Designing a nanobody against a DUF4404 protein from Burkholderiales

How can a binder grip a surface where greasy and charged side chains lie side by side? This site on a DUF4404 domain-containing protein from Burkholderiales spans two helical stretches and a loop, mixing alanine, leucine and isoleucine with acidic residues and arginines. A binder has to cover the nonpolar parts without stranding a charge. All structures and binding outcomes here come from computation rather than measurement.

The target, possibly one domain of a longer protein: MDATELKTLLQRLKNELESGQPVAPELKALLQDLDRDIQQALEAQPSPAGNEKAPSEDEASLNARAQAIEARFSTDHPYLASTLRDVLDTLGKMGI

The starting nanobody: QVQLQESGGGLVQAGGSLRLSCAASGRTSSIEAMGWYRQAPGKERELVATITRRDNIYYADSVRGRFTIARDNAKNTVYLQMNSLNPEDTAVYYCNALTFSRKNYELEDYWGQGTQVTVSS

Residues are numbered sequentially along each chain, without an antibody numbering scheme. At the start, the binder's CDR1 loop meets target Asp58 and Arg65, CDR2 gathers around target Asp33, and CDR3 lies along the target helix from Ala64 to Arg72. Every change is in the binder, and each design is compared with the baseline, the best design so far.

Design 1. What happens with L107Q, in CDR3?

Result: Predicted affinity falls sharply, and the baseline stays. Binder Leu107 rests against target Ala68, Ile69 and Arg72, with a backbone hydrogen bond to Arg72. With glutamine, the binder cannot be placed reliably on the target. A polar amide is probably a poor substitute for leucine on this largely nonpolar patch.

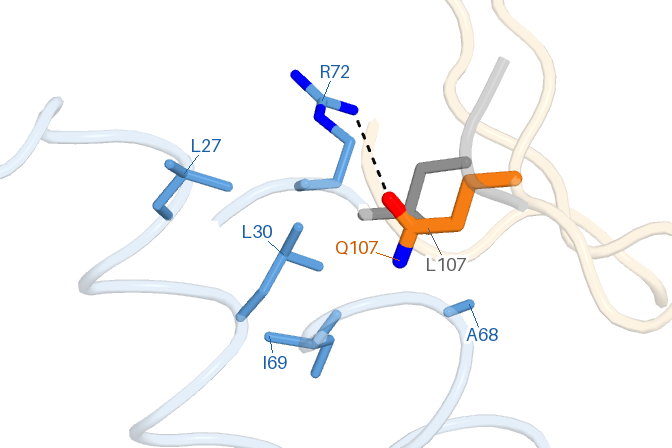
L107Q beside target Leu30, Ala68, Ile69 and Arg72, with the old side chain gray, the new one orange and the target's residues blue. Dashes in these pictures mark polar contacts in a single prediction; the text follows the consensus of the predictions, so the two can differ.

Design 2. How does T52S, in CDR2, fare?

Result: Predicted binding is improved, and T52S enters the baseline. Binder Thr52 touches target Ala29 and Asp33 and hydrogen-bonds to Asp33. Serine keeps that bond and the Ala29 contact with one methyl group fewer. Elsewhere, binder Phe100 trades target Ala60 for Arg65, and binder Ser29 and Arg102 lose hydrogen bonds to the target's loop. The smaller side chain may let CDR2 settle more comfortably.

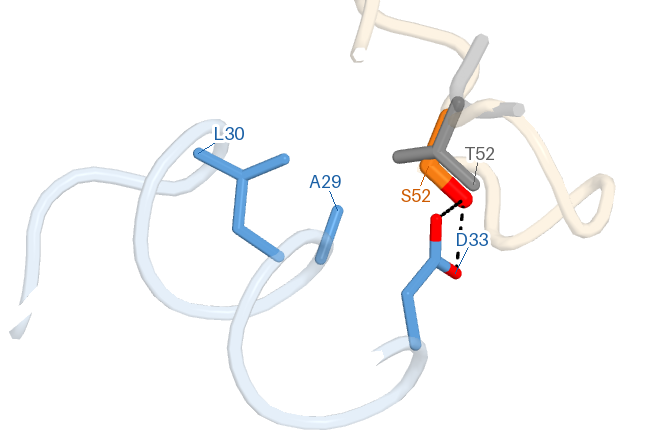
T52S with target Ala29, Leu30 and Asp33.

Design 3. What comes of combining E32L in CDR1, N56I in CDR2 and R102E in CDR3?

Result: Predicted binding is essentially unchanged, so none is kept. Binder position 32 exchanges a salt bridge with target Arg65 for nonpolar contact with Leu30. Binder Ile56 lies against target Ala29 and Gln32 as asparagine does, but cannot hydrogen-bond to Asp33. Position 102 only grazes the target in either form, and binder Arg53 loses its salt bridge to target Asp37. These polar links seem dispensable, unless gains mask their loss.

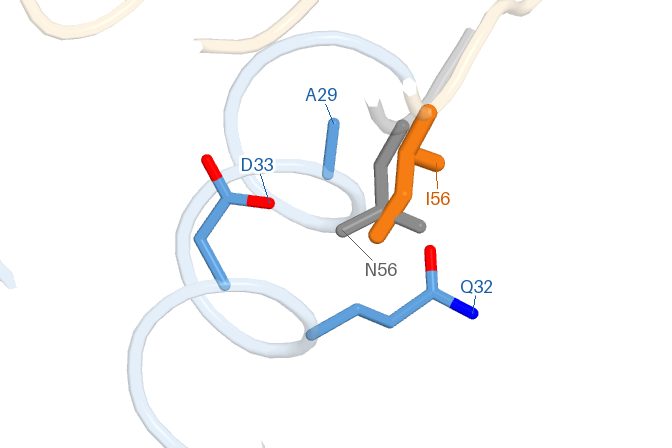
N56I with target Ala29, Gln32 and Asp33.

Design 4. What about N56L in CDR2, with L107F and D109G in CDR3?

Result: The design is far inferior by the score and is dropped. No dependable complex emerges. In the baseline, binder Leu107 also reaches target Leu30, and binder Asp109 forms a salt bridge with target Arg72. A rigid ring may not fit the leucine's place, and glycine cannot pair with arginine, but neither effect is separated from the other or from N56L.

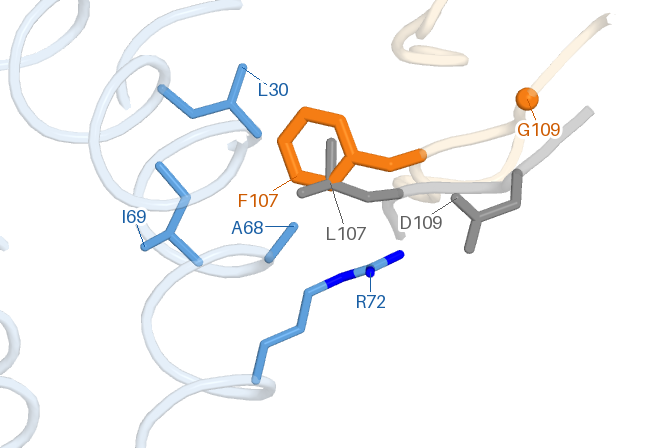
L107F and D109G with target Leu30, Ala68, Ile69 and Arg72.

Design 5. What does E106I do in CDR3?

Result: It is expected neither to help nor to hurt, and the baseline stands. Glutamate and isoleucine both just brush target Ala68, while binder Tyr58 loses contact with target Gln32. Position 106 seems too peripheral for its chemistry to matter much.

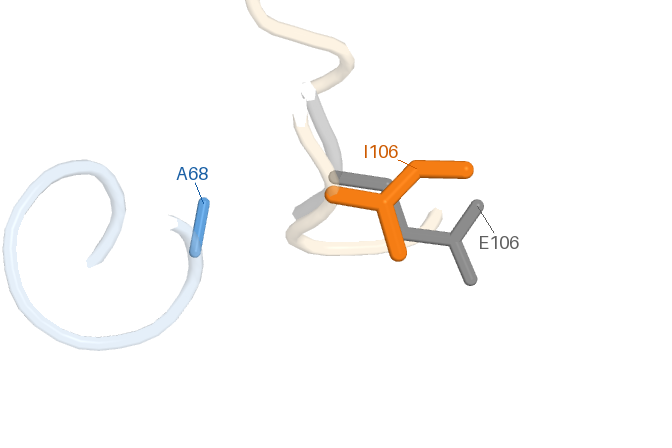
E106I with target Ala68.

Design 6. How do N56A in CDR2 and F100Y and D109E in CDR3 fare together?

Result: Predicted affinity holds about level, and the changes are set aside. Binder Ala56 still touches target Ala29 and Gln32, without the bond to Asp33. Binder Tyr100 keeps target Ala64 and Ala68 and swaps Arg65 for Ala60, while binder Tyr105 leaves Ala64. The longer Glu109 loses the salt bridge to target Arg72, which suggests that this pairing is not essential.

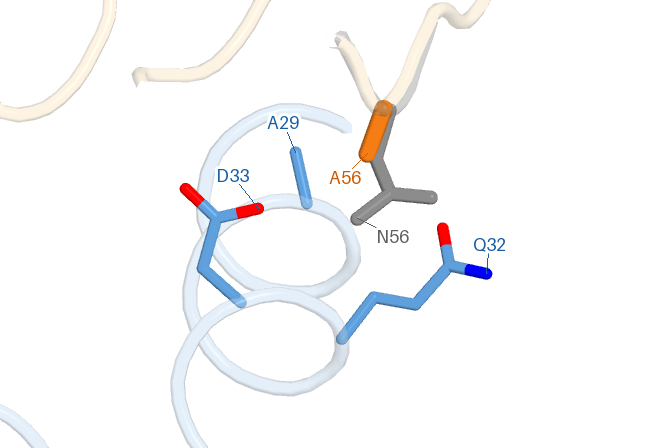
N56A with target Ala29, Gln32 and Asp33.

Design 7. What does N56I do alone?

Result: Predicted binding is about the same, so the baseline keeps asparagine. Isoleucine covers target Ala29 and Gln32 but gives up the hydrogen bond to Asp33, and binder Tyr58 slips off Gln32. Nonpolar contact may make up for the bond, or the bond may be worth little.

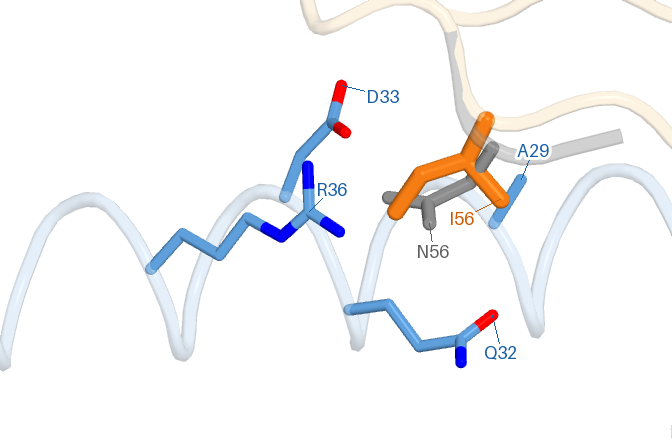
N56I with target Ala29, Gln32, Asp33 and Arg36.

Design 8. What follows from N56R, L107F and D109I?

Result: The set is predicted to weaken binding greatly and is discarded. The model finds no trustworthy arrangement of the two proteins. As in design 4, a ring replaces the binder leucine facing target Leu30 and Ile69, and the acidic partner of target Arg72 disappears. L107F is the shared suspect, although both designs also alter positions 56 and 109.

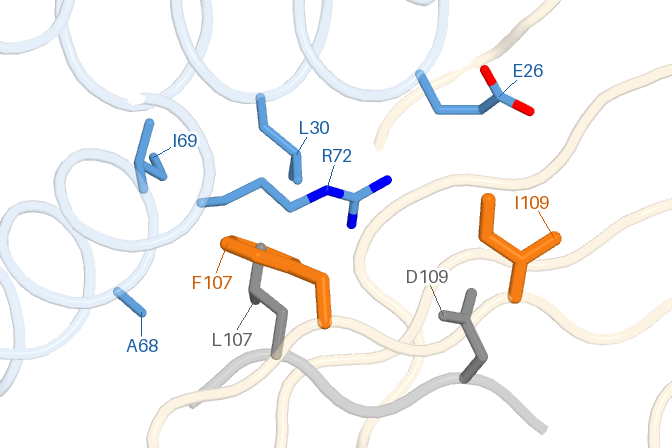
L107F and D109I with target Leu30, Ala68, Ile69 and Arg72.

Design 9. What is the effect of R53K and N56I in CDR2, with F100L in CDR3?

Result: Predicted affinity rises, and all three join the baseline. Binder Lys53 keeps the backbone hydrogen bond to target Asp33. It loses arginine's salt bridge to Asp37, but also its closeness to the like-charged target Arg65. Binder Leu100 stays against target Ala64 and Arg65 and releases Ala68, while Ile56 behaves as before. Since N56I alone is neutral, less repulsion at 53 or a better fit at 100 may explain the gain.

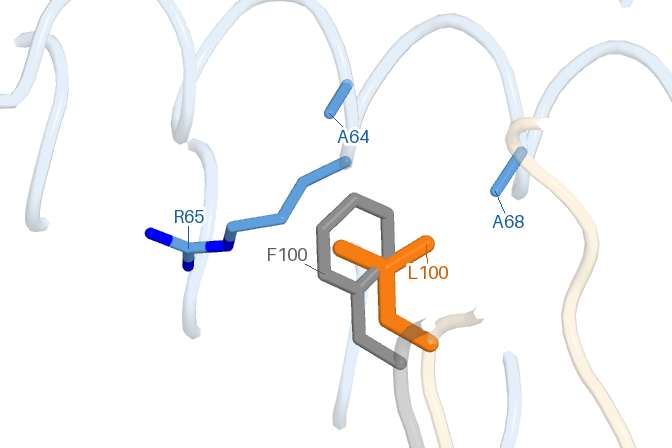
F100L with target Ala64, Arg65 and Ala68.

Design 10. How does E106I fare on this baseline?

Result: Predicted binding is again unchanged, and glutamate stays. Either side chain makes only glancing contact with target Ala68, so isoleucine probably finds little surface to bury.

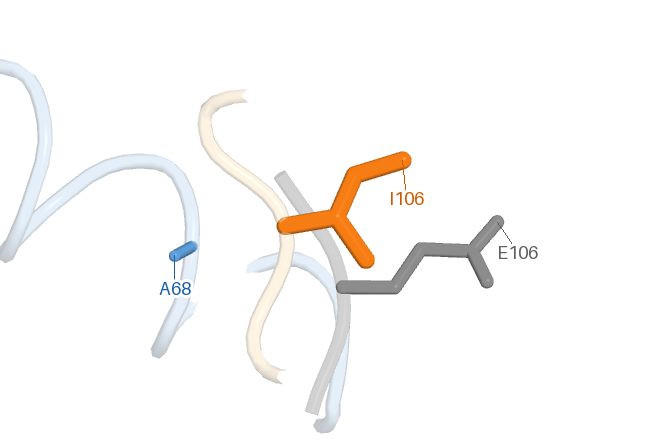
E106I with target Ala68.

Design 11. What happens with T50R in CDR2, plus L98R and L107S in CDR3?

Result: These changes are expected to hurt badly, and none is kept. The binder's position becomes uncertain. In the baseline, binder Thr50 lies against target Pro25 and Glu26, Leu98 against Glu26 and Leu30, and Leu107 against the patch around Ile69. Two long, charged side chains and a small polar one probably disrupt this close packing, though their shares are unknown.

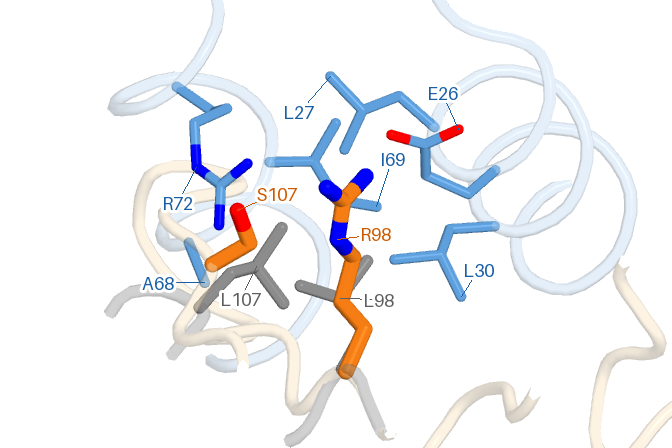
L107S and L98R laid onto the baseline's pose, with target Glu26, Leu30, Ile69 and Arg72.

Design 12. What do R102E, K103E and Y105P do in CDR3?

Result: The design is superior by the score and becomes the baseline. Binder Arg102 only skims the target, whereas Glu102 hydrogen-bonds to target Ser61, including its backbone. A carboxylate is well suited to accepting such bonds. Binder Pro105 keeps tyrosine's contacts with target Ala64 and Gln67 and may stiffen the loop. Position 103 has no lasting contact in either form. R102E brings no net gain in design 3, with different companions, so the credit belongs to the set.

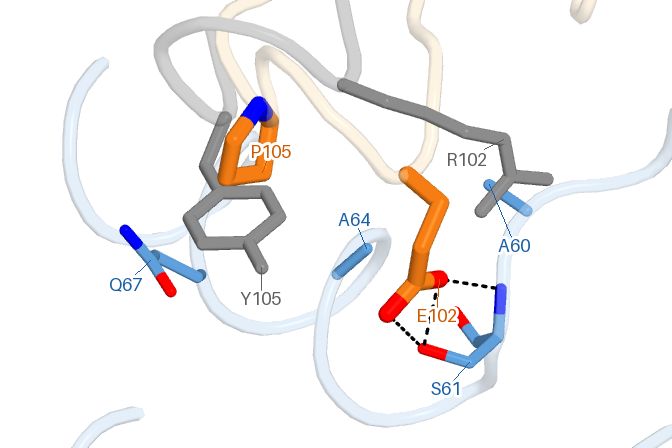
R102E and Y105P with target Ala60, Ser61, Ala64 and Gln67.

Design 13. What about I56F in CDR2, with L98K and P105W in CDR3?

Result: Predicted binding is greatly reduced, leaving the baseline in place. No convincing complex forms in the model. Binder Ile56 normally meets target Ala29 and Gln32, Leu98 meets Glu26, and Pro105 meets Ala64 and Gln67. The rings add bulk, although tyrosine fits at 105 in earlier designs. Position 98 takes a positive charge, as in design 11, and the nearby target Glu26 evidently does not rescue the combination.

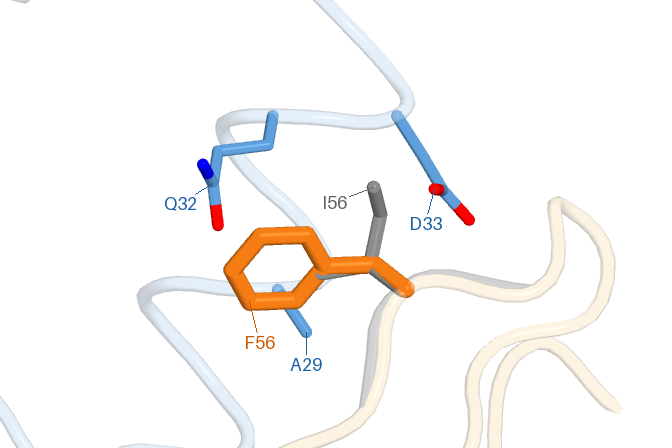
I56F laid onto the baseline's pose, with target Ala29, Gln32 and Asp33.

Design 14. How do Y58D in CDR2 and L100S and S101F in CDR3 fare?

Result: Predicted affinity drops steeply, and the baseline is retained. The modelled binder has no settled position. Binder Tyr58 spreads across target Pro25, Lys28 and Ala29 and hydrogen-bonds to Gln32, while Leu100 covers target Ala60, Ala64 and Arg65. Aspartate and serine probably cannot replace that surface. Bulk at the lightly engaged position 101 could also contribute.

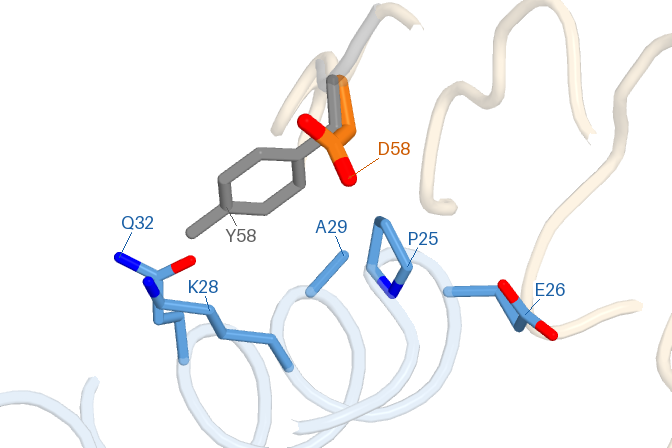
Y58D laid onto the baseline's pose, with target Pro25, Lys28, Ala29 and Gln32.

Design 15. What does the reversal I56N do?

Result: It leaves predicted binding about where it is, so isoleucine stays. Asparagine restores the hydrogen bond to target Asp33 and keeps touching Ala29 and Gln32. Binder Tyr58 gains contact with target Gln32, while binder Ser29 leaves target Asp58. As in design 7, the two side chains appear interchangeable.

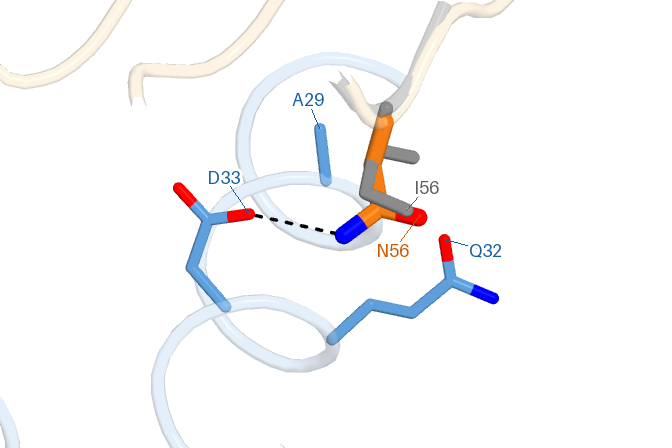
I56N with target Ala29, Gln32 and Asp33.

Design 16. What happens with S52I, in CDR2?

Result: This single change is predicted to weaken binding severely and is not kept. The binder can no longer be placed with confidence. Binder Ser52 sits against target Ala29 and hydrogen-bonds to Asp33, and isoleucine removes the hydroxyl while adding bulk. With serine also ahead of threonine, the position appears to favor a very small hydrogen-bond donor.

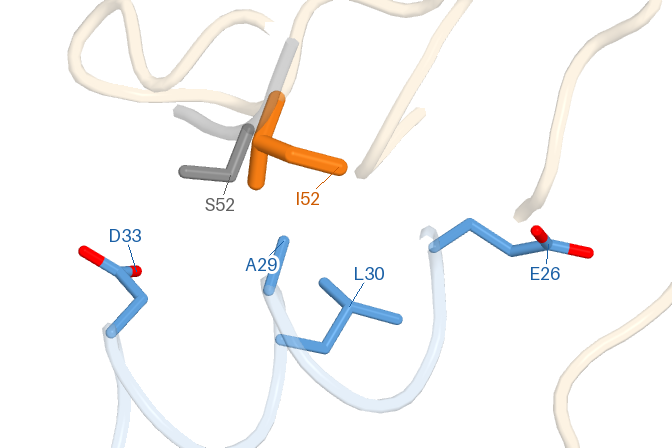
S52I with target Ala29, Leu30 and Asp33.

Design 17. What comes of S52Y, K53N and Y58N, all in CDR2?

Result: The design scores as far inferior, and the baseline stands. No reliable binding geometry is found. Tyrosine at binder position 52 has a hydroxyl, but is probably too large for the space beside target Ala29 and Asp33. Asn58 offers much less surface to target Pro25 and Lys28. Asn53 could in principle keep its backbone bond to Asp33, but no change is isolated here.

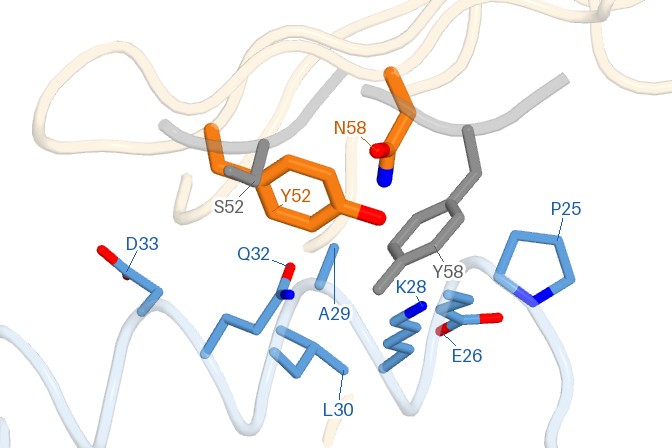
Y58N and S52Y with target Pro25, Lys28, Ala29, Gln32 and Asp33.

The best overall is design 12, carrying T52S, R53K, N56I, F100L, R102E, K103E and Y105P. It is far superior to the start by the score, although its predicted interface is only moderately confident.

Its sequence: QVQLQESGGGLVQAGGSLRLSCAASGRTSSIEAMGWYRQAPGKERELVATISKRDIIYYADSVRGRFTIARDNAKNTVYLQMNSLNPEDTAVYYCNALTLSEENPELEDYWGQGTQVTVSS

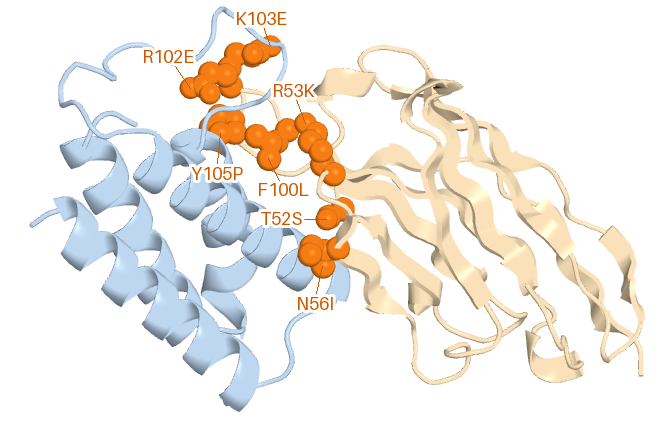
The final complex, with the target pale blue, the binder pale orange and side chains that differ from the start as orange spheres.

What does this target want from a binder? The predictions most clearly favor serine at binder position 52, bonding to target Asp33, and leucine at 107, against target Leu30, Ala68, Ile69 and Arg72. On evidence from combined changes, they also favor Tyr58 over the target's Pro25 to Gln32 stretch, leucines at 98 and 100, and Glu102 beside target Ser61, accompanied by Lys53, Glu103 and Pro105. Position 56 accepts asparagine or isoleucine, and 106 accepts glutamate or isoleucine. The salt bridges from binder positions 32, 53 and 109 appear negotiable.

The predictions argue against bulk at 52 and a polar replacement at 107. More tentatively, they disfavor a ring at 107, a positive charge at 98, and small polar residues at 58 or 100.